Client: Which surface of the target, a cold-shock DNA-binding domain protein from Brevibacterium, does this nanobody cover?

Target: MPVGRVKWFDQEKGFGFVTSDEGDMFLHQTALPDGVKVAPGTRLEFDVVDGRRGKQVLKARLIDAVKRNRDPKKTADMIDDVITLLEDTSAGLRQGRFPDPVFSNKVAEVLRHIADDLEG

Starting nanobody: EVQLVESGGGLVQTGGSLRLSCTASGSLSRFLGMGWYRQVPGTQYELVAGISSSGSTYYEDSVKGRFTISRDNAKNTLYLQMNSLKPEDTGMYYCAGFDEKILEGSWGQGTQVTVSS

The two are predicted to dock like this:
Amino acid sequence: MPVGRVKWFDQEKGFGFVTSDEGDMFLHQTALPDGVKVAPGTRLEFDVVDGRRGKQVLKARLIDAVKRNRDPKKTADMIDDVITLLEDTSAGLRQGRFPDPVFSNKVAEVLRHIADDLEG
Amino acid sequence: EVQLVESGGGLVQTGGSLRLSCTASGSLSRFLGMGWYRQVPGTQYELVAGISSSGSTYYEDSVKGRFTISRDNAKNTLYLQMNSLKPEDTGMYYCAGFDEKILEGSWGQGTQVTVSS
């Protein structure tokens, strides 16, 4: 299931664009659940179909509809954990070594999650 | 089905300008919105600029202030004015419109833009 964010949406015309791992796509209001409003930055999960020059959104659902209820203590715990990992990573980088790709991807994923939490 | 045909691509030096045109075989009022996409082979399509039927516009951050999207409904033509071009603007540029009647994107065949250093 592709996921992405709203780039732009014209509420009067019910039309806009989303960005995703599979490229940028058109978004029409009929792909949204009834009564759902979106704005730039809104996170969505998509059902897509193949179009002529890429994928087109068929149906979308809000991701993190309850994301607003972030837990500051859990976010702080993640930050504390990642600080330790980054200190070790920084030491290795100063010696000319990158971490292995699996570890690097995991650290990057946690950092993205923390960034999302802080941006609110 | 409305066909879209791009023109105006070419080779230009860094700092130069190009104006892309996209002529529709029918009325632009058929589209809820239109946009210019670009692609370097092997990458995903990137929306560069968009315009809704209400006239609202969108620009990707990397082109804000340099590119201007506009349309002329009397000529059934969408434009992209590209100023202060950079080598990273190089790519195949596609005009696309979201057709209100079929709820699908219509895409042109593309026009190549190459920006030399």

Consultant: A sheet face bearing the target's aromatic W8, F15, F17 and F26, bordered by polar residues such as K7, D10, D24 and Q56. Numbering is sequential along each chain, not by an antibody scheme. All structures and effects on binding are computed, not measured.

Client: What does L103V in CDR3 do?

Consultant: Predicted affinity increases, so this candidate becomes the working design. Leucine rests on the target's H28 and forms a backbone hydrogen bond to Q56, while valine only grazes V49 and Q56. The benefit may be indirect: binder L47 gains a backbone hydrogen bond to target K7, and packing across the aromatic face shifts.

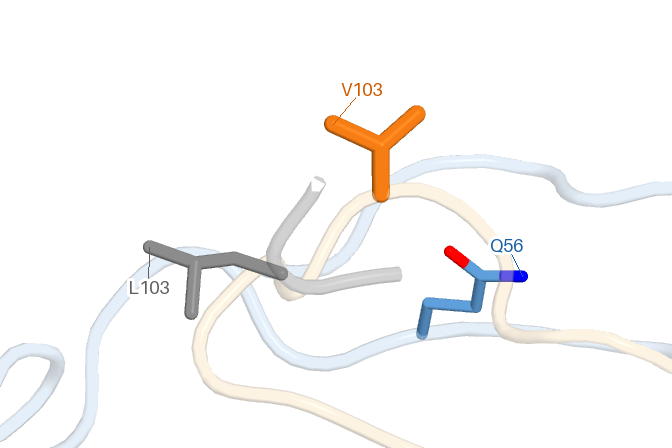
L103V beside target Q56, with the old binder overlaid on the new pose, the old side chain gray, the new orange and the target blue. Throughout, dashed lines are the polar contacts of just the one model drawn; some don't hold up in repeat predictions, and the text doesn't count them.

Client: And S53G and S56K in CDR2, with I102L in CDR3?

Consultant: These are expected to reduce affinity and are dropped. Lysine turns a faint contact with target D10 into a salt bridge, but binder S52 leaves target F15. Positions 53 and 102 still only skim the target's K13 and F26. Glycine may loosen the loop, offsetting the new charge pair.

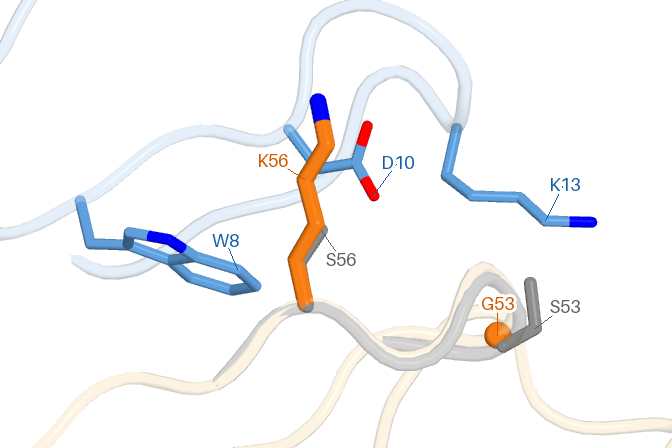
S56K and S53G near target W8, D10 and K13, with the old binder overlaid on the new pose.

Client: What about S52Y, Y58N and K101L?

Consultant: Predicted affinity decreases sharply, and no reliable pose emerges. In the working design, S52 hydrogen-bonds to target D10 beside W8 and F15, Y58 lies against target K7 and W8, and K101 has no stable partner. Crowding the serine's site and removing the tyrosine ring could both hurt.

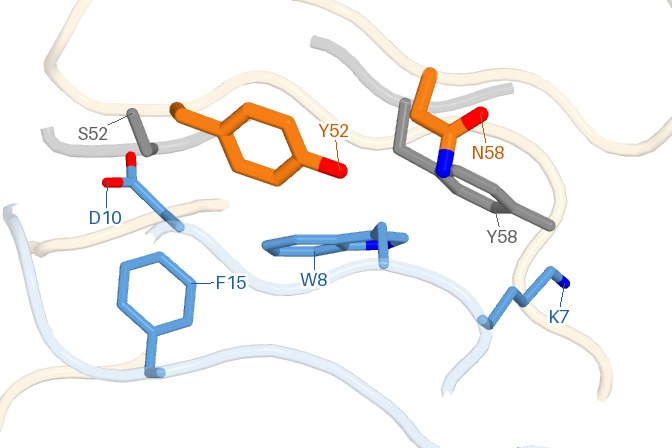
S52Y and Y58N with target K7, W8, D10 and F15.

Client: How do R30I in CDR1 and S56P fare?

Consultant: The pair is predicted to be advantageous and joins the working design. The contacts don't explain it: position 30 still has no lasting contact, and proline brushes the target's W8 and D10 as serine does. Proline might stiffen CDR2, but either substitution could be responsible.

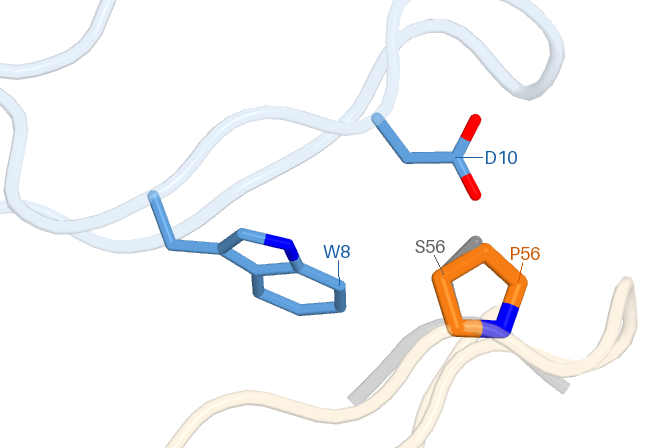
S56P beside target W8 and D10.

Client: What happens with F98L in CDR3?

Consultant: It is predicted to be tolerated, without improving the working design, which stays. Phenylalanine covers the target's F17 and F26, whereas leucine meets F15, F26 and H28. Binder Y37 and A96 also reach F26, but the bond from L47 to target K7 goes, as does E100's contact with target H28. It looks like an even trade.

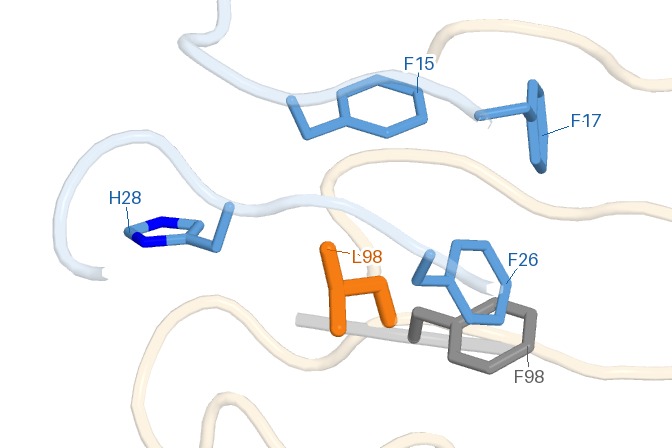
F98L among target F15, F17, F26 and H28.

Client: And S53Y alone?

Consultant: Predicted affinity decreases, so serine stays. It lightly touches target K13, while tyrosine finds no steady partner. The ring may disturb CDR2 while offering nothing in return.

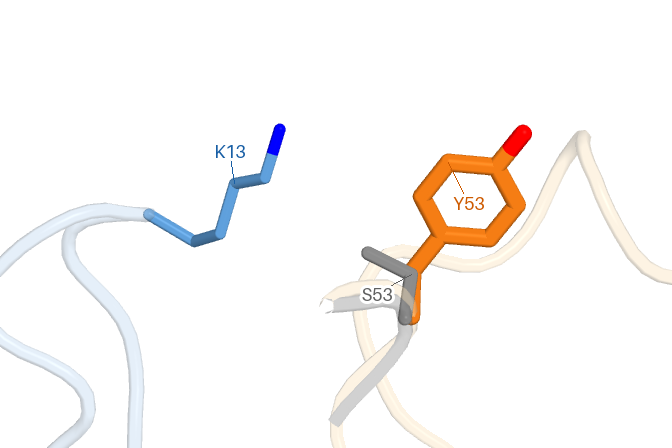
S53Y near target K13.

Client: What of L32V in CDR1, with K101E?

Consultant: Predicted affinity is essentially unchanged, and the pair is not adopted. Valine keeps leucine's hydrophobic contact with target F15 and adds F26, while position 101 stays disengaged with either charge. Elsewhere, binder L47 loses its bond to target K7, and E104 slips off target Q56.

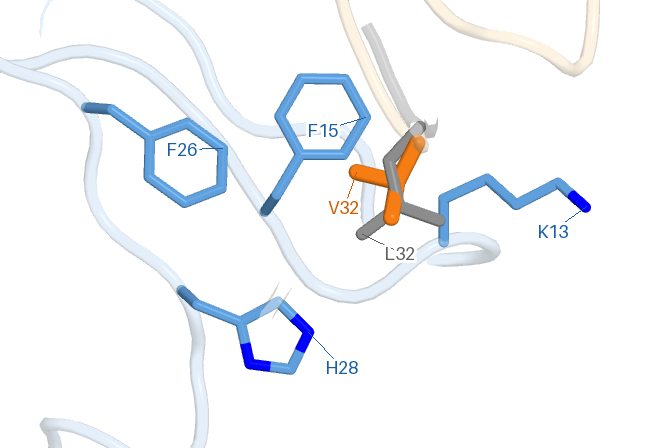
L32V with target K13, F15, F26 and H28.

Client: Suppose CDR2 takes T57Y and Y58I.

Consultant: That candidate is predicted to be damaging. Threonine scarcely reaches target W8, whereas the new tyrosine spreads over W8, F15 and F17. However, position 58 gives up W8, retaining only target K7, and binder S52 loses its packing and its bond to target D10. Those losses may outweigh both the added ring contacts and new hydrogen bonds to target K13.

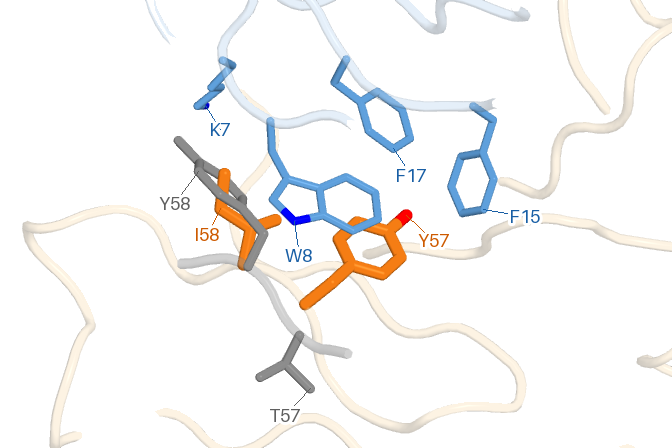
T57Y and Y58I with target K7, W8, F15 and F17.

Client: How about F31L with F98W?

Consultant: Together they are expected to reduce affinity. Tryptophan meets the same target residues as phenylalanine, F17 and F26, and position 31 has no stable contact either way. The larger ring finds no extra partner, but the contacts leave the decline unexplained.

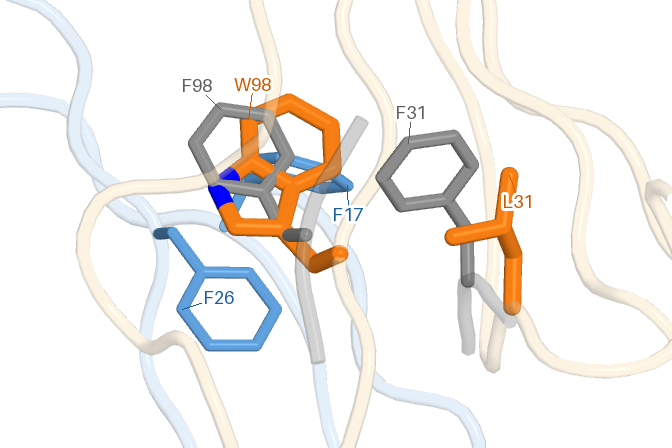
F98W and F31L with target F17 and F26.

Client: What does L32Y do?

Consultant: It is predicted to be severely damaging. Tyrosine keeps leucine's contact with target F15 and adds H28, while binder L47 loses its bond to target K7. That bond also disappears in the tolerated valine candidate, so a likelier cause is that this site suits a compact aliphatic group better than a bulky ring.

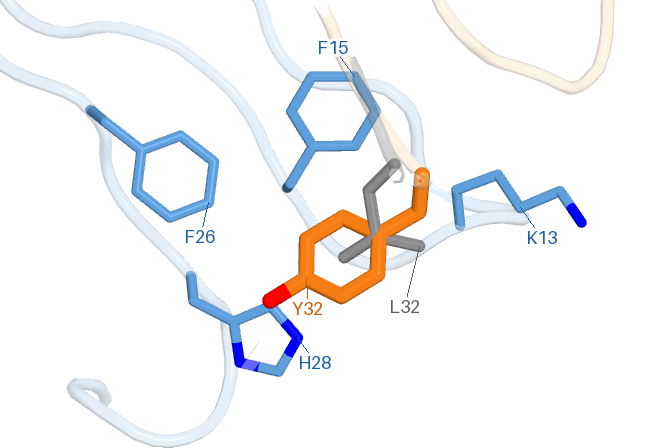
L32Y with target K13, F15, F26 and H28.

Client: And L32R, T57V and D99E together?

Consultant: Predicted affinity falls steeply. Arginine only skims the target's K13 and F15, giving up leucine's hydrophobic packing. Position 57 still grazes target W8, and position 99 shifts its faint contact from target F26 to H28. A long, charged side chain beside F15 is a plausible culprit, though not an isolated one.

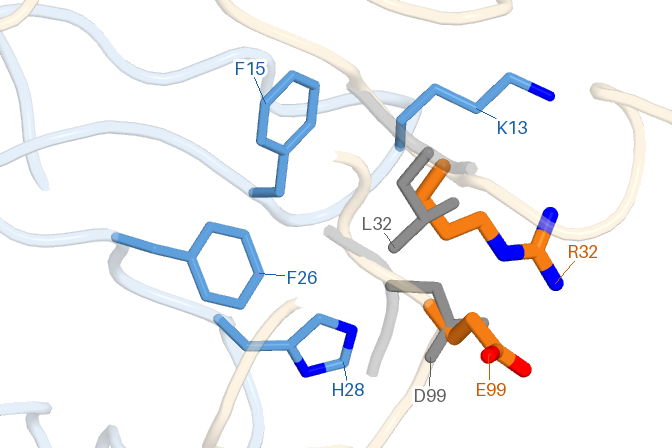
L32R and D99E with target K13, F15, F26 and H28.

Client: What about I51W in CDR2?

Consultant: This substitution is predicted to be tolerated, but it isn't kept. Isoleucine hardly reaches target W8 and tryptophan makes no steady contact, suggesting that this side chain contributes little to the interface.

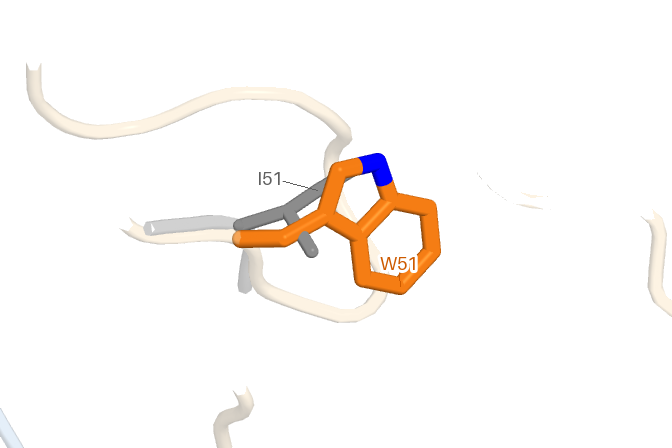
I51W, with the old binder overlaid on the new pose and no target residue near enough to draw.

Client: How do D99A and E104N in CDR3 compare?

Consultant: Predicted affinity decreases. Position 99 remains marginal to target F26. Glutamate 104 rests against target Q56, whereas asparagine merely brushes G51, R52 and Q56, so looser packing at this edge may contribute.

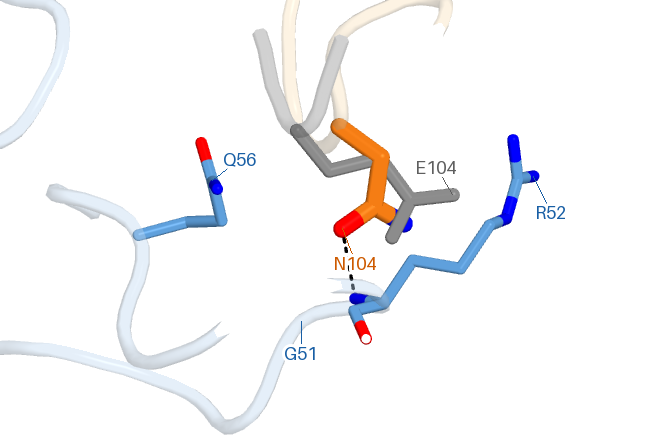
E104N near target G51, R52 and Q56.

Client: And S52D, S53D and P56V?

Consultant: They are expected to reduce affinity greatly, and the binder cannot be placed with confidence. S52 normally hydrogen-bonds to target D10, while S53 and P56 make only light contacts. Two carboxylates near D10 could repel it, and removing proline may relax the loop.

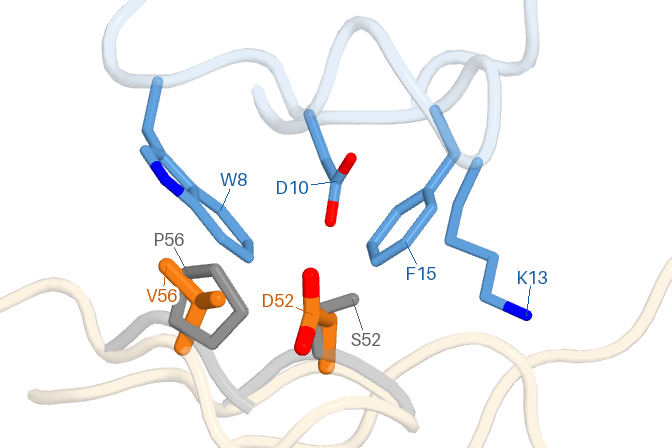
S52D and P56V overlaid on the earlier design's pose, with target W8, D10, K13 and F15.

Client: What comes of combining L32V, F98L and G105S?

Consultant: This candidate is expected to enhance affinity and becomes the working design. Valine holds target F15 and adds K13, and leucine 98 exchanges target F17 for F15 and H28 while keeping F26. Where glycine has no stable contact, S105 in CDR3 sits against target F26 and makes a backbone hydrogen bond to Q56. Binder Y37 and A96 also close onto F26. The earlier neutral candidates containing L32V or F98L point toward serine, but the three may act together.

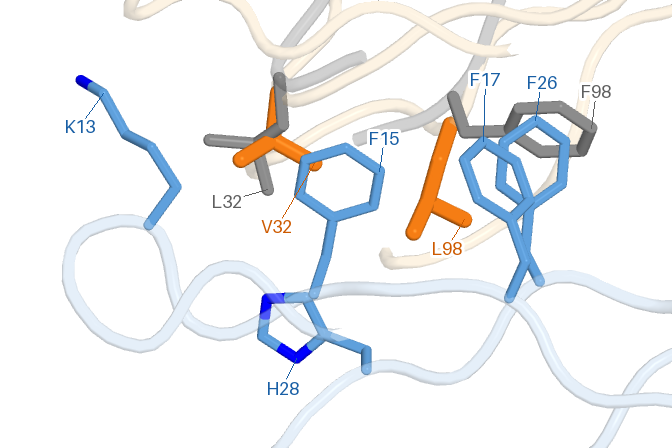
F98L and L32V with target K13, F15, F17, F26 and H28.

Client: What about S52N, S53Y and S54K?

Consultant: A large decrease in affinity is predicted, with no dependable pose. The substitutions remove both serines that hydrogen-bond to target D10, plus the one grazing K13. Bulkier residues probably fit this turn poorly, and lysine may repel K13.

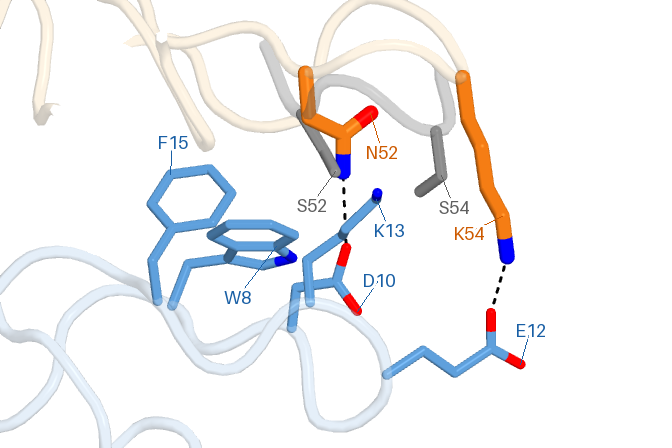
S52N and S54K with target W8, D10, E12, K13 and F15.

Client: And G50L in CDR2?

Consultant: It is predicted to be damaging, so glycine remains. Glycine just reaches target F17, whereas leucine contacts W8, F15 and F26. Yet binder Y37 loses target F17, P56 loses W8, and E60 loses its salt bridge to target K7. The added bulk seems to displace its neighbours.

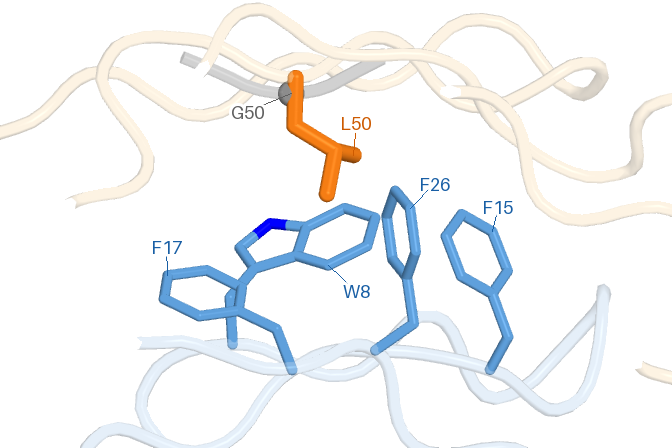
G50L among target W8, F15, F17 and F26.

Client: Which design comes out best overall?

Consultant: The one carrying R30I, L32V, S56P, F98L, L103V and G105S. Its predicted affinity is far above that of the start, and its interface is modelled with confidence.

Its sequence: EVQLVESGGGLVQTGGSLRLSCTASGSLSIFVGMGWYRQVPGTQYELVAGISSSGPTYYEDSVKGRFTISRDNAKNTLYLQMNSLKPEDTGMYYCAGLDEKIVESSWGQGTQVTVSS

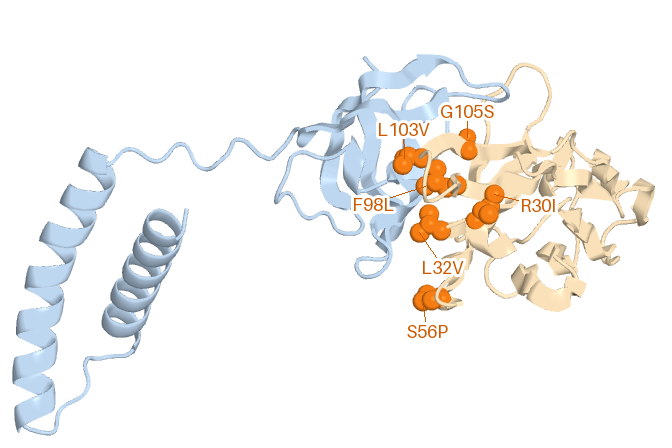
The whole final complex, with the target pale blue, the binder pale orange and side chains that differ from the start as orange spheres.

Client: So what does this target want from a binder?

Consultant: The predictions favor compact side chains over its aromatic face: aliphatic V32 and L98, with small A96 and S105 against target F26. In CDR2, they favor serines at 52 and 54 for hydrogen bonds to target D10, and an aromatic Y58 against target K7 and W8. The framework, never varied here, supplies Y37 and L47 on target F17, backbone bonds to target D24 and R53, and acidic E60 opposite target K7.

They argue against bulk at binder positions 50 and 53, tyrosine or probably arginine at 32, and large or charged replacements across 52 to 54. Above all, avoid adding a contact at the cost of the CDR2 serines' hold on target D10.